# Designing a minibinder against a bacterial SnoaL-like protein

How do you cover an oily surface that has charges scattered through it? That is the problem posed by this site on a bacterial SnoaL-like domain-containing protein, where leucine, isoleucine and phenylalanine lie beside arginine and acidic side chains. A binder has to fit the greasy parts without stranding the charged ones.

All structures and binding outcomes here come from computation, and none has been measured.

The target sequence: MSQEACRSIMSTYLEEVLGQRRFDLIPGIVAEDLIDHTQPHLRGAEALVAHARGFCDNTPDLRIEVLRIIATDETALGIWRWHGDPERPSAVSNSGAPVVPRLIASLFDISNGKITEYRAFVDAVDVFTQLAR

The starting 94-residue minibinder: IIVIPFSDDKDSEDSEEFAKFAKKFKEEDDEDEDDVLRLLRRILAYLEYLLNKPYAKMPVIDSNGQLSLVEVPYEDLKKMGKILKKLLEEFKKQ

Backbone model:
């Protein structure tokens, strides 16, 4: 798989699926047995659709800002920030303040033009700082 | 409504070590550092930190948007580290 093709898959996910709610695009870019490590009990396109739809539904005014896409011939990393007012925060701090991690790194393992594994990273320093407030 | 616990037992020591890690990297921030590079550096540093612990727990945002700490197998930590290092090399070429 070319580096450019892996980059294009990540761009489609961030800009079209998340940015434009084009969840219909997911079955064409996902392996049948995809592992979404944020949802280890689900497999395949249903897992990633549930993830993307749930995230988008939680923030009706969602806007995606893509900071960088970096790829190899078998992986892609998308670093992005999101904006909008979520209906539910990701957690509540010790003092009751909302915890909302805005800077995300999404990682794809890619084989034969299909996403085989999905991982997401948050900034642990940011998360801990918000939790402690 | 899941809160990452910092309990008073053995997990309390892990929580304190996690807090020390977070404080150290916050204090070492370079205000001129690009947001992309800072996030990559922090992810890699956290994975390296977890490799030296008997229990590796990682913050995860699930499909419901909830934050939790999940235990990560040691082999997955090593795999993620290798992948992210390759991607950092590609980033430096740009």
């Amino acid at each position: 798989m070319s580096q450019e093709a892996c980059r294009s898959i990540m761009s489609t996910y961030l800009e079209e699926v998340l940015g434009q709610r084009r969840f219909d695009l997911i079955p064409g870019i996902v392996a049948e047995d995809l592992i979404d490590h944020t949802q280890p009990h689900l497999r395949g396109a249903e897992a990633l659709v549930a993830h993307a739809r749930g995230f988008c539904d939680n923030t009706p005014d969602l806007r995606i800002e893509v900071l960088r896409i970096i790829a190899t011939d078998e992986t892609a990393l998308g670093i992005w920030r999101w904006h909008g007012d979520p209906e539910r925060p990701s957690a509540v701090s010790n003092s009751g303040a909302p915890v909302v991690p805005r800077l995300i790194a999404s990682l794809f393992d890619i084989s034969n033009g299909k996403i085989t594994e999905y991982r997401a990273f948050v900034d642990a320093v940011d998360v801990f700082t918000q939790l402690a407030r | 409504i899941i809160v990452i616990p910092f309990s008073d037992d053995k997990d309390s020591e892990d929580s304190e070590e996690f807090a020390k890690f977070a404080k150290k990297f916050k204090e070492e921030d370079d205000e001129d550092e690009d947001d992309v590079l800072r996030l990559l550096r922090r992810i890699l540093a956290y994975l390296e930190y977890l490799l030296n612990k008997p229990y590796a727990k990682m913050p995860v945002i699930d499909s419901n948007g909830q934050l939790s700490l999940v235990e990560v197998p040691y082999e997955d930590l090593k795999k993620m580290g290798k992948i992210l290092k390759k991607l950092l090399e590609e980033f430096k070429k740009q």

Each round applies a few swaps to the parent sequence, the best design so far, and is compared with it. Swaps always name binder residues.

## Helix 4 and the nearby loops

What happens with K86P+Q94W? K86 rests on target T72, and Q94 grazes target R7, R68 and I69. The pair ranks lower. Neither new residue finds a lasting partner, and binder L87 loses target A71 and T72, perhaps because proline distorts helix 4.

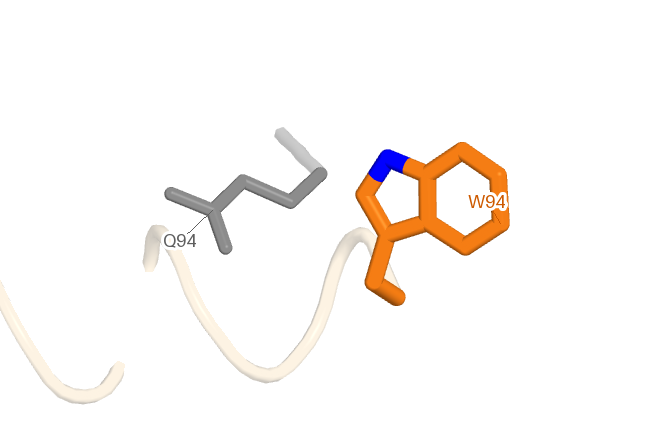
Q94W, with the old binder laid onto the new pose, has no target residue near enough to draw; close-ups show old side chains gray, new ones orange and target residues blue. These views use one predicted model apiece and draw its polar contacts as dashes; the text counts only contacts that most of the models share.

How does V3I+S63A+D76E fare? V3 has no stable contact, S63 hydrogen-bonds to target Q39, and D76 brushes target H37 and R119. Predicted affinity is essentially unchanged, so the parent stays. A63 trades the hydrogen bond for packing on target Q39 and H51. E76 forms a salt bridge with target R119 but also nears the like-charged E117, effects that may cancel.

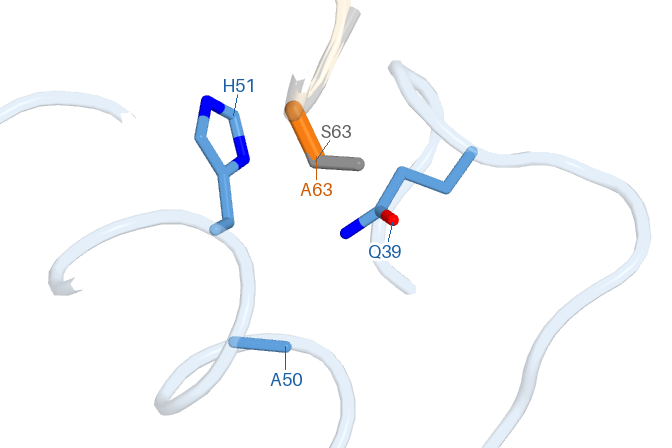
S63A beside target Q39, A50 and H51.

What about Q66N+M80D? Q66 hydrogen-bonds to the backbone of target P89, while M80 lies on target R119 and F121. This variant scores below the parent. The shorter N66 loses that bond. D80 gains a salt bridge to R119, but placing a carboxylate against the ring of F121 may cost more than it returns.

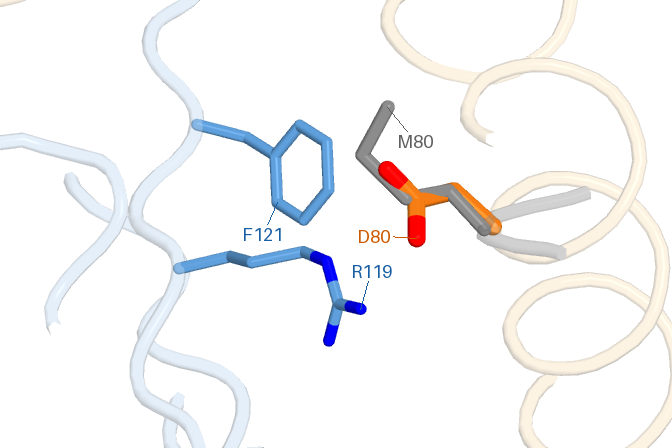
M80D with target R119 and F121.

## Helix 3 and the target's sheet

What does L40A+I43L do? L40 covers target L77 and I79, and I43 meets target F121. The swaps are predicted to destabilize the complex. L43 still reaches F121, though binder L84 no longer does, and A40 loses its hold on the target. Alanine is probably too short to cover this hydrophobic patch.

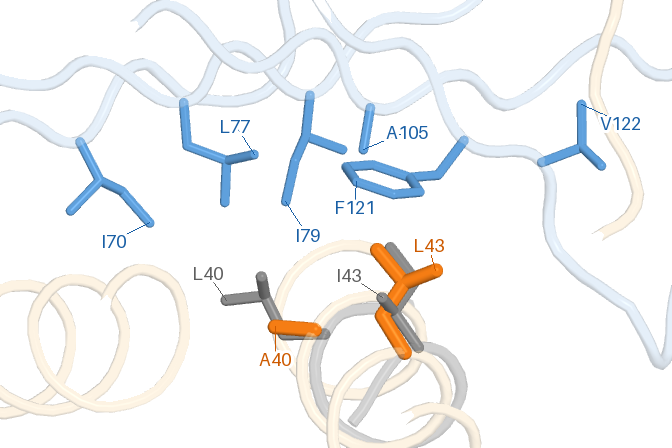
L40A+I43L among target I70, L77, I79, A105, F121 and V122.

Where does A22L+R42N+M58D land? A22 touches target V125 and F128, R42 packs on target D123 and V125 with a salt bridge to the former, and M58 sits against target F121. It ranks lower. L22 keeps its partners, N42 retains only D123, now through a hydrogen bond, and D58 leaves F121. Lost nonpolar packing is a plausible cause.

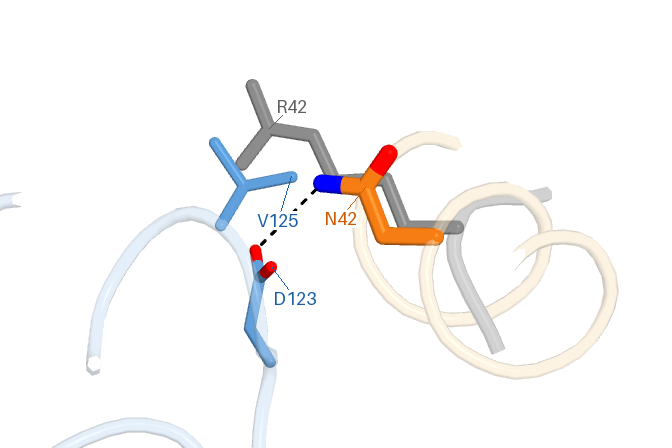
R42N next to target D123 and V125.

## Strand 2 and the flanking helices

What comes of F18A+I61F+E90L? F18 lies on target F128, I61 only skims target T38, H51, S90, P101 and V122, and E90 hydrogen-bonds to target Q3. The trio ranks higher and becomes the parent sequence. F61 nestles among target F55, W82, P101, I104 and V122, with backbone hydrogen bonds to Q39 and H51. A18 still meets F128, and L90 makes only glancing contact. Filling a hydrophobic pocket with a ring is the likeliest explanation, although no swap is tested alone.

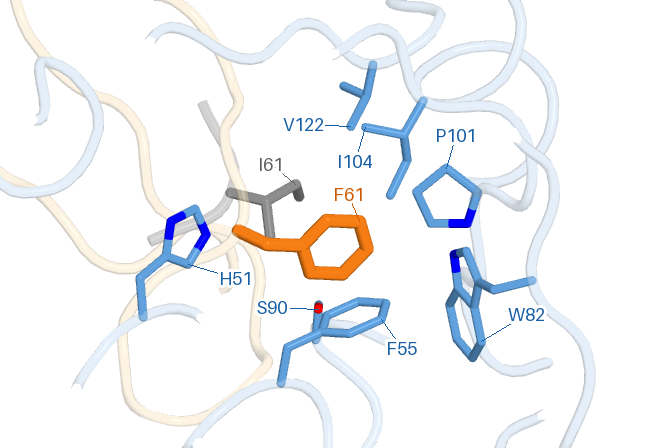
I61F among target H51, F55, W82, S90, P101, I104 and V122.

How does the new parent take R42I+L87F? R42 still bridges to target D123 and packs on V125, while L87 touches target I70 and L77. The pair is predicted to be advantageous and is carried forward. F87 spreads across target I70, A71, T72, T75, A76, L77 and L107. I42 keeps the packing, and binder R38 takes over the salt bridge to D123. Broader hydrophobic cover with that charge still paired may explain the gain.

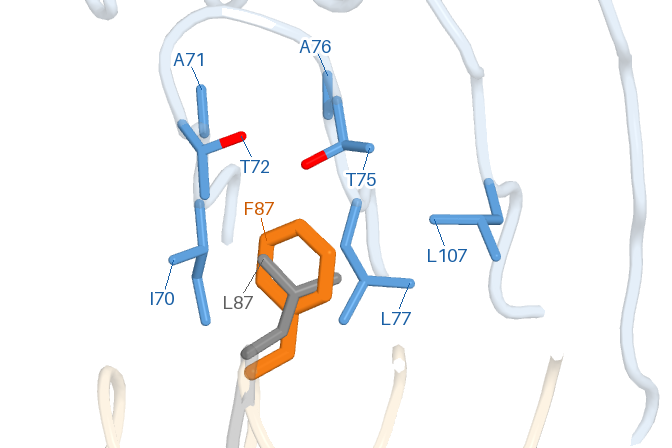
L87F against target I70, A71, T72, T75, A76, L77 and L107.

## The N-terminal region and helix 2

What follows from V3L+A18L+K26Y? V3 contacts target P40, A18 meets target F128, and K26 lies along target V125 and T129. Predicted affinity is lower. L3 shifts to target A91, L18 stays on F128, and Y26 has no steady partner. Binder F61 also loses its backbone bond to target Q39, so the bulkier residues may be nudging the binder out of place.

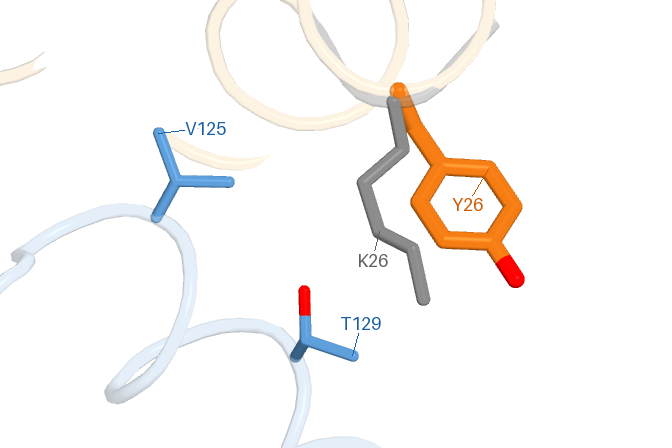
K26Y near target V125 and T129.

And I1A+M80W+I83L? I1 touches target P40, M80 covers target R119 and F121, and I83 meets target L107. The swaps are predicted to be tolerated, without displacing the parent. A1 lets go of P40, L83 keeps L107, and W80 adds target H37 to methionine's contacts. Position 80 appears to have room for a large ring.

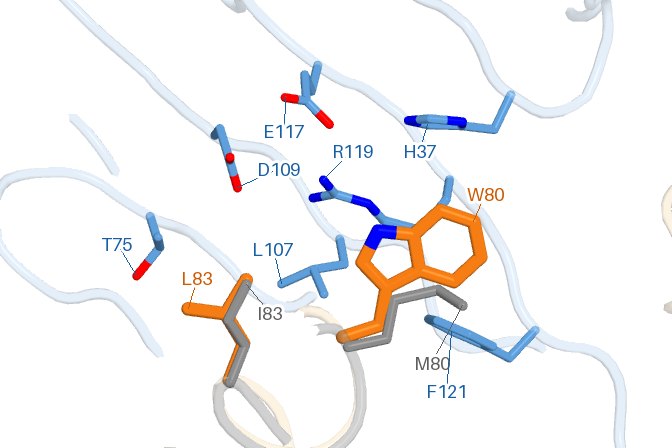
M80W+I83L with target H37, T75, L107, D109, E117, R119 and F121.

## The central contacts

What is the effect of L39A+F61P+M80F? L39 packs on target I79, L103 and D123, F61 occupies its pocket, and M80 sits on target R119 and F121. The variant scores far below the parent. A39 keeps only L103, and P61 only target V122, with both backbone bonds gone. Proline has neither an aromatic ring nor an amide hydrogen to donate. F80 preserves its contacts, and tryptophan was tolerated there, so suspicion falls on the other two swaps.

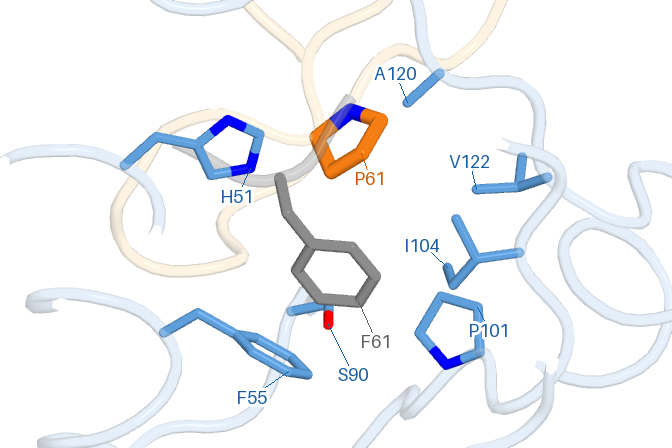
F61P amid target H51, F55, S90, P101, I104, A120 and V122.

How about S63A+L84F? S63 now rests on target A50, and L84 on target L77 and F121. The pair is predicted to be strongly damaging. A63 makes only faint contacts and F84 keeps leucine's partners, while binder V3 and F6 lose packing. S63A was part of a neutral round on the earlier parent, so crowding by F84 seems more likely, though the contacts do not establish it.

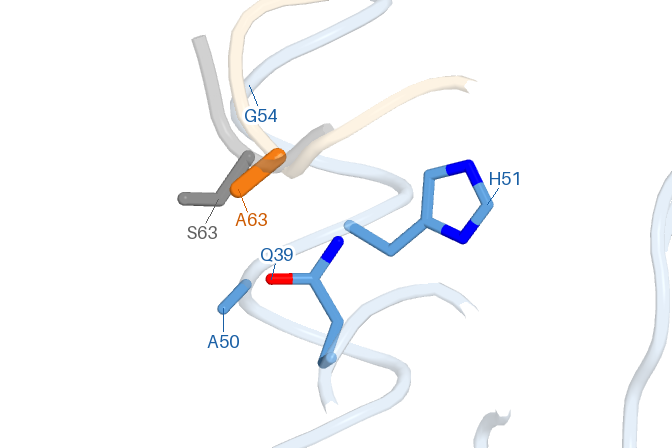
S63A near target Q39, A50, H51 and G54.

What does V3A+L40K+D76E bring? V3 touches target P40, L40 touches target I79, and D76 pairs with target R119. It ranks far lower. E76 keeps the salt bridge, but A3 and K40 both lose contact. As with the earlier alanine, position 40 no longer covers the hydrophobic patch, and lysine's charge probably suits it poorly.

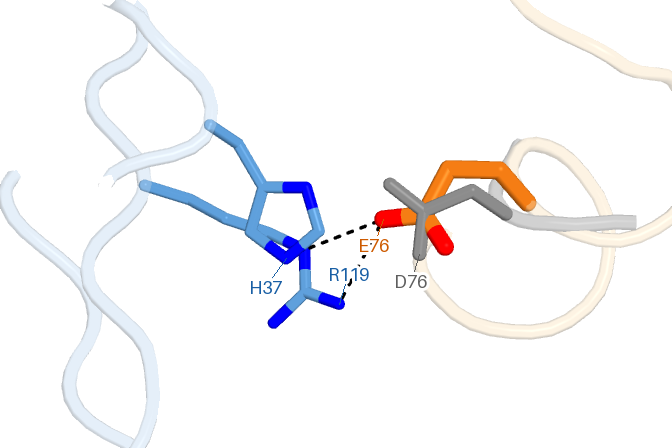
D76E with target H37 and R119.

Does S7N+V60L change anything? S7 grazes target S90 and A91, and V60 lies on target T38. The design ranks about level with the parent, which is kept. N7 settles against A91 and L60 stays on T38, while binder F61 loses its backbone bond to target Q39. Both sites seem to accept slightly larger residues.

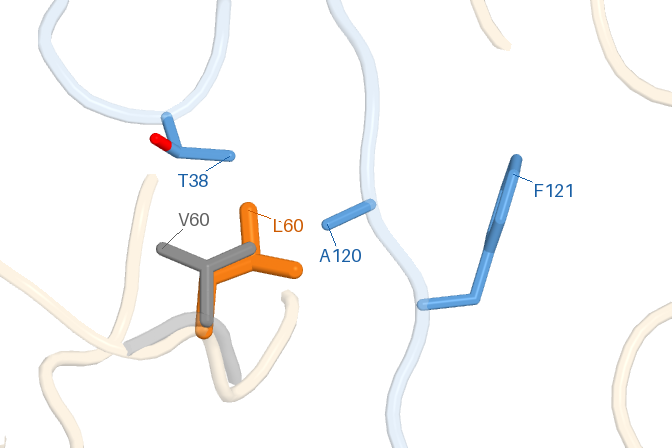
V60L beside target T38, A120 and F121.

What of L40I+F91Y? L40 meets target I79, and F91 lies across target R68 and I70. Predicted affinity holds steady, and so does the parent. I40 reaches both L77 and I79 on the target, while Y91 keeps the same partners. Unlike alanine or lysine, isoleucine preserves the branched hydrocarbon that position 40 seems to need.

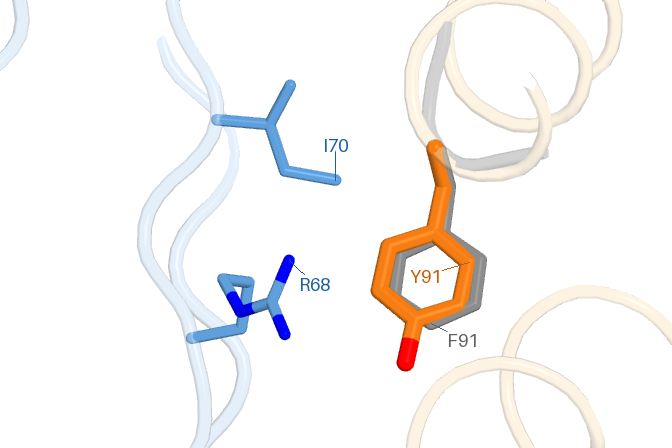
F91Y against target R68 and I70.

## Around the target's C-terminal helix

How does P59L+V60L turn out? P59 packs on target V122, and V60 on target T38. The pair is predicted to destabilize the complex severely. L60 keeps T38, but L59 moves to target V127 and F128, and binder F6 loses target A91 and V127. Since V60L was tolerated alongside S7N, P59L is the likelier cause, perhaps because proline holds strand 2 in shape.

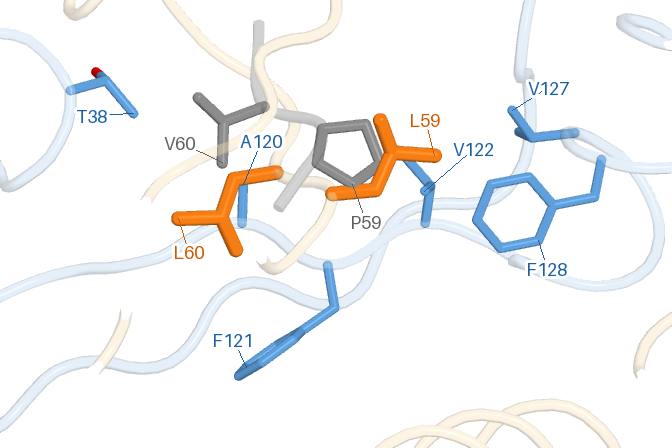
P59L+V60L with target T38, A120, F121, V122, V127 and F128.

What results from S7I+A22N+V36W? S7 brushes target S90 and A91, A22 touches target V125, and V36 packs on target R68 and I79. Predicted affinity is much lower. I7 finds target F128, N22 hydrogen-bonds to target T129 and the V125 backbone, and W36 adds target I70. Binder V3, K10 and K26 lose contacts, hinting at a shifted fit, but no single swap clearly explains the drop.

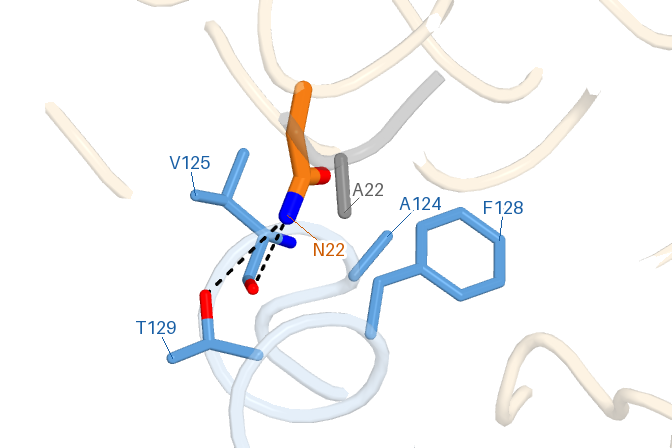
A22N beside target A124, V125, F128 and T129.

## What this target wants

The best design carries F18A+R42I+I61F+L87F+E90L. It ranks far higher than the start, and its interface is predicted with confidence.

Its sequence: IIVIPFSDDKDSEDSEEAAKFAKKFKEEDDEDEDDVLRLLRIILAYLEYLLNKPYAKMPVFDSNGQLSLVEVPYEDLKKMGKILKKFLELFKKQ

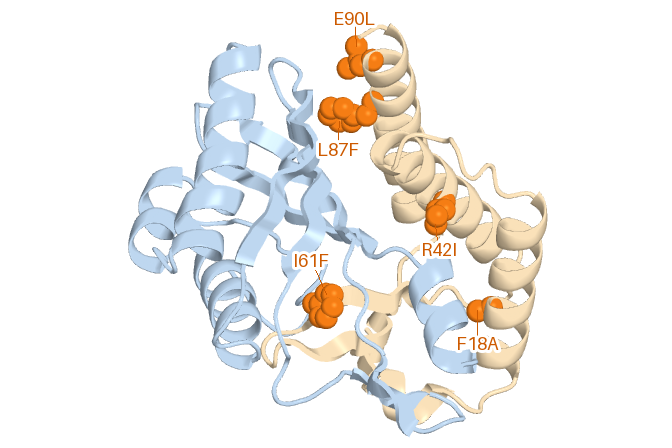
The final complex, with the target pale blue, the binder pale orange and side chains changed from the start as orange spheres.

The predictions favor aromatic rings at two binder positions: 61, in the pocket lined by target F55, W82 and I104, and 87, over target I70, L77 and L107. Each arrived with other swaps, so its individual share is inferred. Between them, the models favor branched hydrocarbon at 39, 40 and 42, leucine at 84, proline at 59, and a large nonpolar side chain at 58 and 80 against target F121. Around this core, binder D35, R38, D76 and K79 pair with opposite charges on the target.

The predictions argue against shrinking 39 or 40, putting charge at 40, 58 or 80, and placing proline at 61 or 86. Extra bulk at 22, 36 or 84 appears only in lower-ranking designs. A new salt bridge or hydrogen bond does not guarantee higher predicted affinity; the favored designs fill hydrophobic space while keeping the surrounding fit.